Substitutions in a minibinder designed against a Methylomonas DsbD N-terminal domain protein

The starting design was a 64-residue minibinder modelled against two stretches of strand in its target, the thiol:disulfide interchange protein DsbD N-terminal domain-containing protein from Methylomonas. All structures and effects on binding were computed, and none was measured.

Target sequence: MALGLAFAALAATWAEDTQPLLQPDDAFQFSAELVGRDTLALSWDIADGYYLYRQKFKFAAKTADIVIDVPSFPTGQNRQDPQFGNVEIFRERLELVLPFQRRSAAGETLNLEVTYQGCADIGVCYLPIRKTIGFDLPEAAARPE

Starting binder sequence: MNEYRKIRVRFNGRSFYAYISEDDNNLAMSNGFPIEPYEFEYDEEDGLLILYDEDDEEYVFEIQ

The binder's first strand paired with the target backbone, N2, Y4 and K6 hydrogen-bonding to target L21, Q19 and D17, respectively. Its third strand formed a second pairing, through M29 to target C125, while binder L27 and M29 rested on target L127 and binder A28 on target Y126. Binder E36, E39 and E54 formed salt bridges with target K56, R130 and K58. Each candidate carried two binder substitutions and was compared with the current lead, initially the starting design.

Candidate 1, S30Q/Y38I, was superior to the starting design by the score and became the current lead. In the binder's fourth strand, Y38 had hydrogen-bonded to target K58 and rested on target P128, whereas isoleucine only brushed target L127, P128 and R130. Position 30 grazed target G123 before and after. Neighboring binder N31 gained a hydrogen bond to target D81 and contact with target C125, so the benefit may have been indirect.

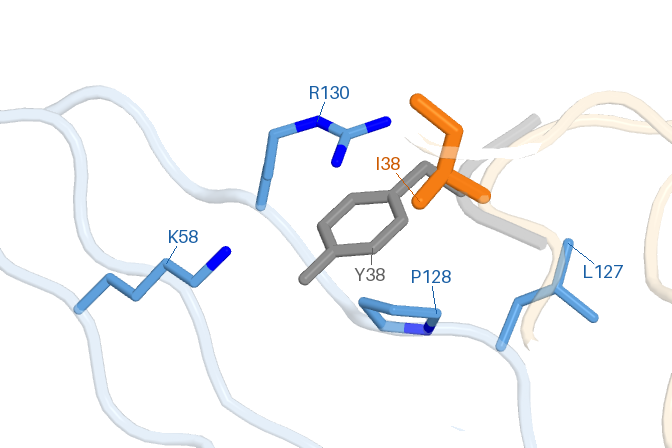
Y38I, with the old side chain gray, the new one orange and target K58, L127, P128 and R130 blue. Only one of the repeated predictions is pictured each time, with dashes for its possible hydrogen bonds; the description keeps to bonds found in a majority of the models.

Candidate 2, M1N/A28L, proved inferior. Leucine reached beyond target Y126 to L21, V124 and C125, but the short, polar asparagine kept only a trace of methionine's contact with target P20, L21 and L22. Binder N2 and E3 also lost their hydrogen bonds to target L21 and T18. A loosened N-terminus may have outweighed the added packing.

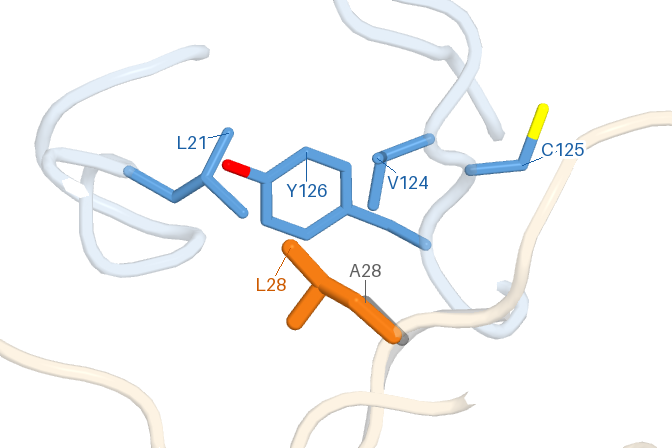
A28L beside target L21, V124, C125 and Y126.

E3K/Y4N, candidate 3, was inferior by the score. Lysine gave up the hydrogen bond to target T18 and the contact with target P20. Asparagine bonded to the backbone of target L21, but tyrosine's packing there and its pairing with target Q19 disappeared. Binder M1 lost its packing too, suggesting that the first strand had slipped.

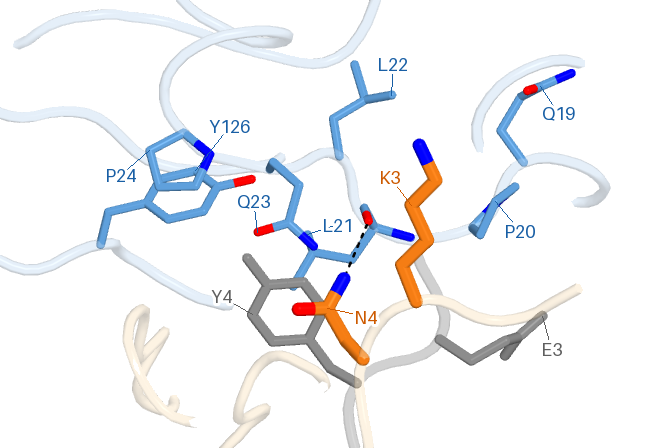
Y4N and E3K near target Q19, P20, L21 and Q23.

Candidate 4, Y4F/Q30F, was on a par with the current lead and was not retained. F4 lay against target L21, L22 and Q23 without the backbone bond to target Q19, and binder M1 again lost its packing. F30 settled on target V124, a new hydrophobic contact that may have offset these losses.

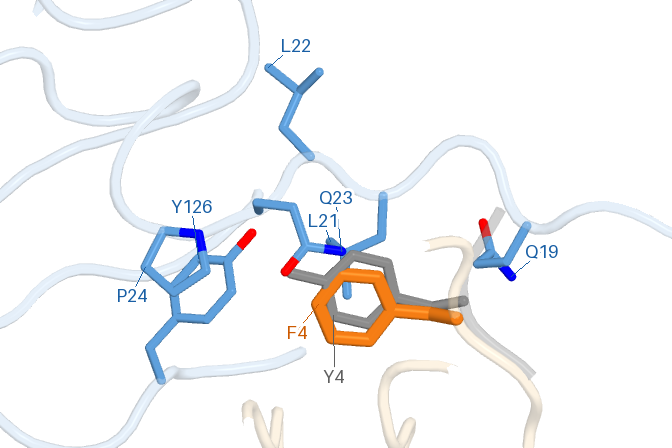
Y4F with target Q19, L21, L22 and Q23.

With N2S/Y4F, candidate 5 was inferior. Serine in the first strand hydrogen-bonded to target Q23 but lacked asparagine's backbone bond to target L21. This time F4 stayed paired with target Q19, and it contacted target L21 and Q23. Binder F33 lost a backbone bond to target Q83. Either lost bond could have contributed.

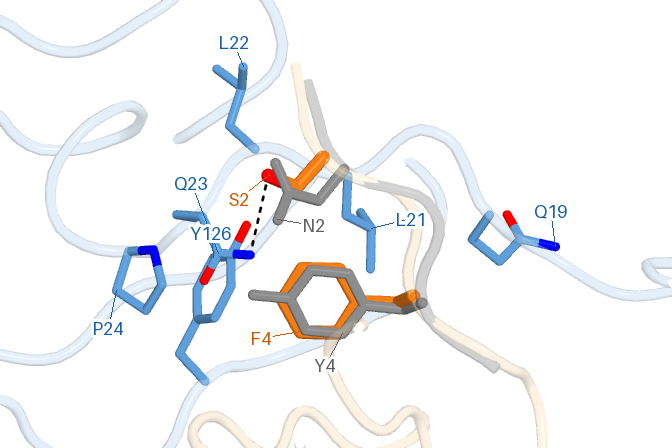
Y4F and N2S alongside target Q19, L21 and Q23.

Candidate 6, R5K/F33H, left the score essentially unchanged and was set aside. Position 5 stayed positive and only skimmed target D17 and T18. In a binder loop, histidine kept phenylalanine's bond to target Q83, which came from the backbone and so presumably needed no particular side chain.

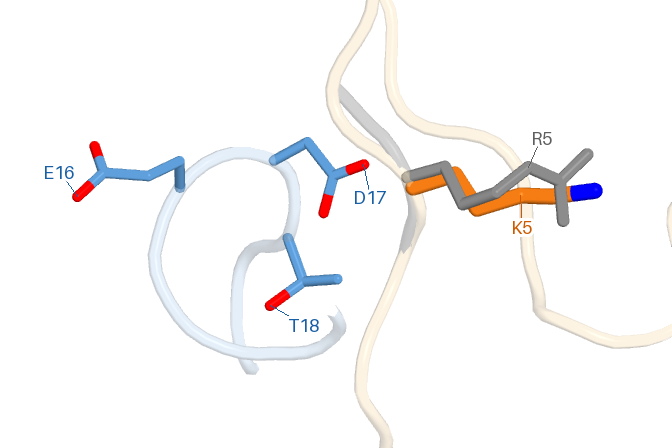
R5K near target E16, D17 and T18.

Candidate 7, N2S/M29L, was superior by the score and became the current lead. Here serine both kept the backbone pairing with target L21 and added a hydrogen bond to target Q23. Leucine preserved methionine's pairing with target C125 and its contact with target L127. Being less flexible, leucine may pack there at a lower entropic cost, although the contacts could not apportion the gain.

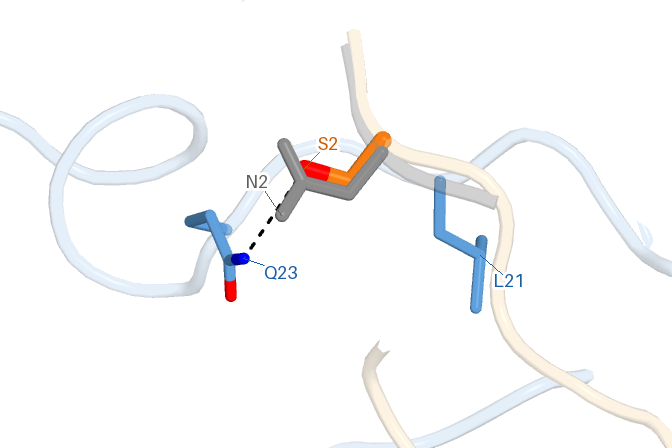
N2S with target L21 and Q23.

For candidate 8, L27A/E54Y, the score was comparable, and the current lead stood. Alanine exchanged side-chain packing on target L127 for a backbone hydrogen bond to it. Tyrosine removed the salt bridge from the binder's loop to target K58, and binder S2, Y4 and N26 lost their bonds to target Q23. The new backbone pairing may have compensated.

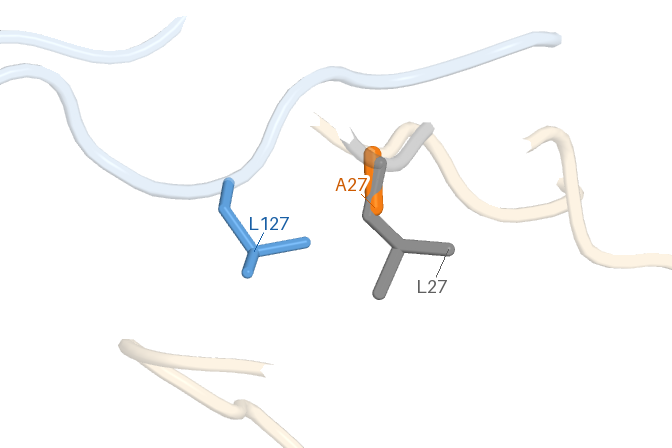
L27A next to target L127.

Candidate 9, E3R/E54D, was roughly equivalent and was not adopted. Despite the reversed charge, R3 still hydrogen-bonded to target T18, though it no longer rested on target P20. The shorter aspartate scarcely reached target K58. Together with candidate 8, this suggested that the salt bridge at binder position 54 was dispensable.

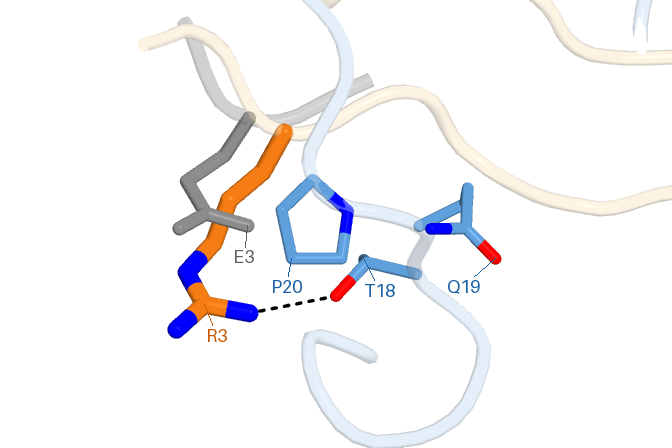
E3R beside target T18, Q19 and P20.

The score placed candidate 10, Y4S/L29Y, as inferior. Y29 kept leucine's contacts and added a hydrogen bond to target Q117 and packing on target C125. Serine, however, lost the bonds to target Q19 and Q23 and hardly reached target L21, while binder K6 came unpaired from target D17. As in candidate 3, removing the ring at position 4 may have unsettled the first strand.

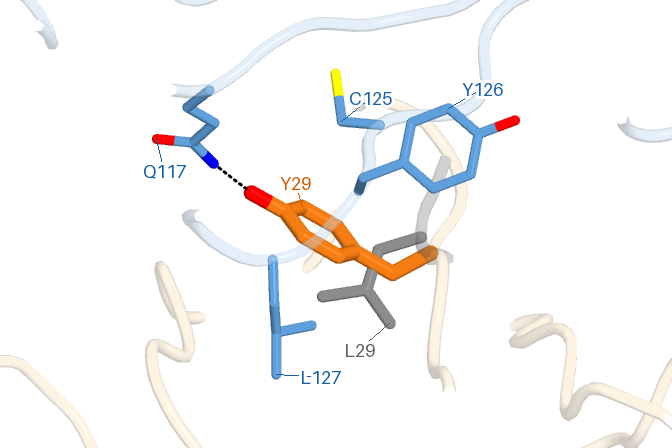
L29Y with target Q117, C125, Y126 and L127.

Candidate 11, S2N/F33M, was neither superior nor inferior, and the current lead was kept. Restoring asparagine removed the hydrogen bond to target Q23 but preserved the pairing with target L21. Position 33 remained in marginal contact with target Q83. Serine's extra bond thus seemed to matter little, although a new backbone bond from binder I35 to target Q83 could have masked its loss.

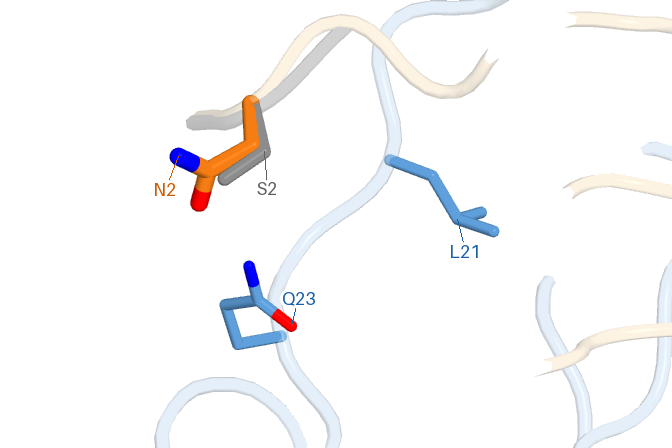
S2N with target L21 and Q23.

F33N/E39F made candidate 12 inferior. Where phenylalanine had merely grazed target Q83, N33 bonded to it through both backbone and side chain. Position 39, in the fourth strand, still only brushed target L127. Binder N31 lost its contacts with target D81 and C125, and binder L29 left target L127, so the new bonds may have come at their neighbors' expense.

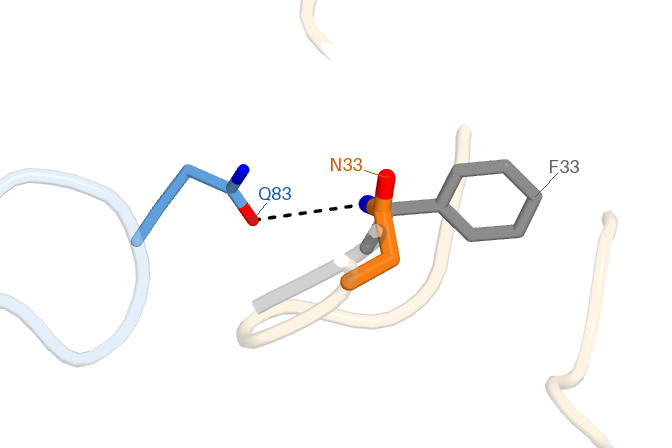
F33N beside target Q83.

Candidate 13, S2W/E3S, was inferior by the score. Tryptophan stayed paired with target L21 and spread over target L22 and Q23, without serine's hydrogen bond to the latter. S3 lost glutamate's bond to target T18 and its packing on target P20. Because arginine had been tolerated at position 3, a side chain long enough to reach target T18 may matter more than its charge.

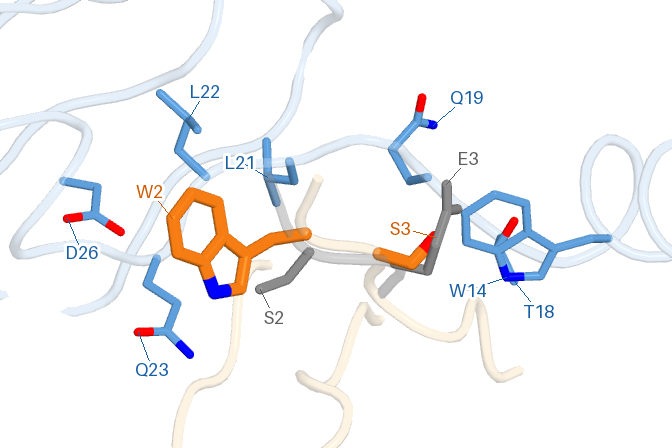
S2W and E3S near target T18, L21, L22 and Q23.

Candidate 14, K6E/E39R, came out inferior. E6 kept lysine's backbone pairing and contact with target D17, and R39 remained barely in reach of target L127. Only the bond from binder Y4 to target Q23 was lost. Placing a carboxylate beside that of target D17 was plausibly unfavorable, though the second charge reversal may also have contributed.

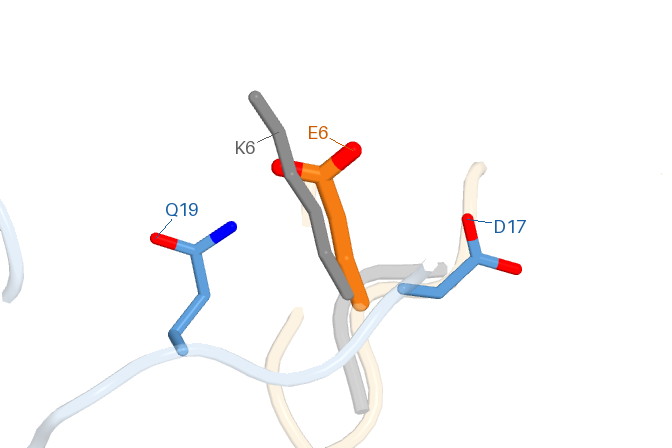
K6E with target D17 and Q19.

In candidate 15, F33R/E36R, the result was an inferior score. R33 gained a backbone bond to target Q83. R36, in the same binder loop, still rested on target F84 but replaced the salt bridge to target K56 with a close approach of two positive charges. That repulsion was the likeliest cause, although binder L29 also lost its packing on target L127.

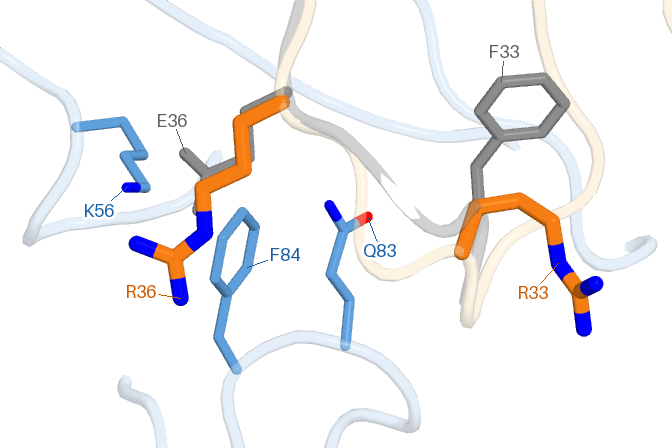
E36R and F33R near target K56, Q83 and F84.

Candidate 16, K6N/L29M, was inferior to the current lead. N6 remained paired with target D17, and M29 retained leucine's interactions with target C125 and L127, so the contacts did not explain the result. The loss of positive charge near target D17 and the return to flexible methionine were both possible causes.

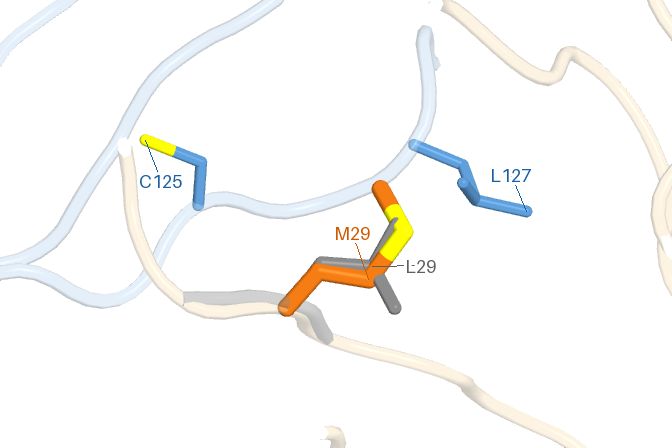
L29M beside target C125 and L127.

Y4W/I38E, candidate 17, was level with the current lead and was not carried forward. Tryptophan stayed paired with target Q19, traded the hydrogen bond to target Q23 for one to the backbone of target L21, and covered target L21 through P24 as well as Y126. Glutamate replaced isoleucine's faint contacts with a salt bridge to target R130. Binder N31 lost its contacts with target D81 and C125, perhaps cancelling these gains.

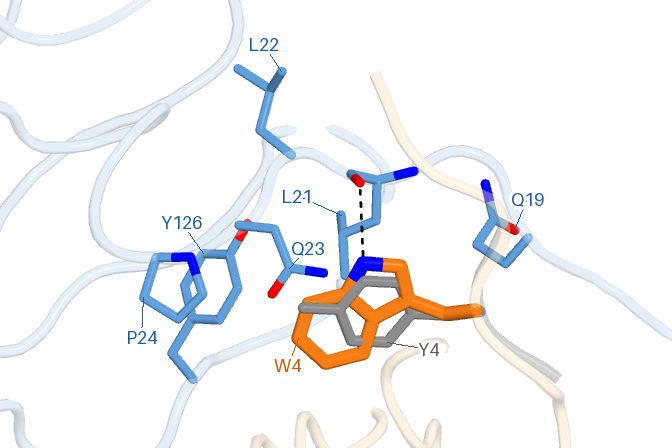
Y4W with target Q19, L21, L22, Q23, P24 and Y126.

Candidate 18, K6L/L27R, was inferior by a wide margin. L6 lost the pairing with target D17 and made no lasting contact, and binder M1 lost its packing on the target. R27 only grazed target Y126 and L127, having put a charge where leucine had met a hydrophobic surface. Weakening both strands at once may explain the size of the drop.

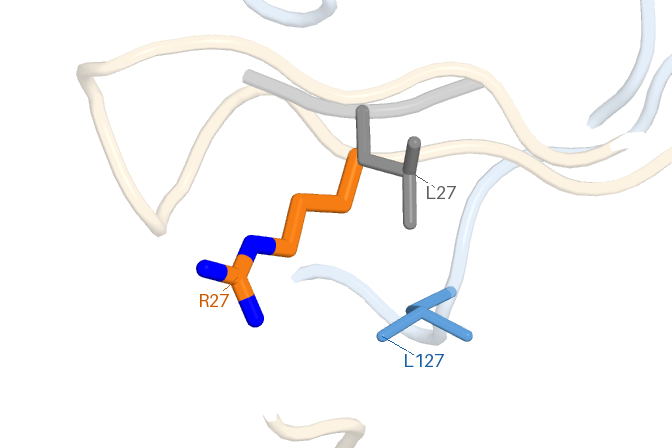
L27R next to target L127.

With F33M/E39Y, candidate 19 showed no clear difference by the score and was not kept. M33 gained a backbone bond to target Q83, as did binder I35, while Y39, like glutamate, just brushed target L127. Binder L29 lost its packing on target L127, possibly balancing the added bonds.

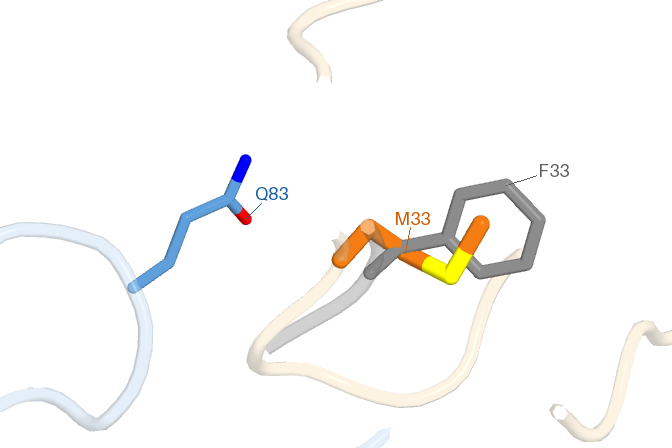
F33M beside target Q83.

The best design overall was candidate 7, which carried N2S/M29L/S30Q/Y38I. It was superior to the starting design by the score, and its interface was predicted with confidence.

Final binder sequence: MSEYRKIRVRFNGRSFYAYISEDDNNLALQNGFPIEPIEFEYDEEDGLLILYDEDDEEYVFEIQ

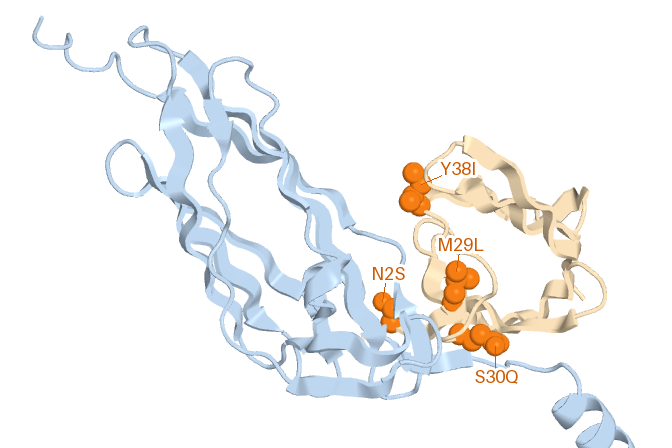
The final complex, with the target pale blue, the binder pale orange and the side chains that differ from the start as orange spheres.

The predictions favored a binder that pairs its backbone with the target at two sites, D17 to L21 and C125, although paired substitutions left every single-position preference an inference. In the binder's first strand they favored an aromatic residue at position 4 against target L21, a long polar side chain at position 3 bonding to target T18, and lysine at position 6 beside target D17. Serine or asparagine suited position 2, and methionine at position 1 covered target P20 to L22.

At the second site, the predictions favored leucine at binder position 29 and leucine or alanine at 27, both facing target L127, with glutamate at 36 opposite target K56. Binder N31 bonding to target D81 accompanied the first improvement, while binder positions 5, 33 and 54 tolerated some variation. The changes to avoid, as modelled, were small polar residues at position 4, loss of lysine at 6, and arginine at 27 or 36. Added contacts generally brought no predicted benefit when existing ones were displaced.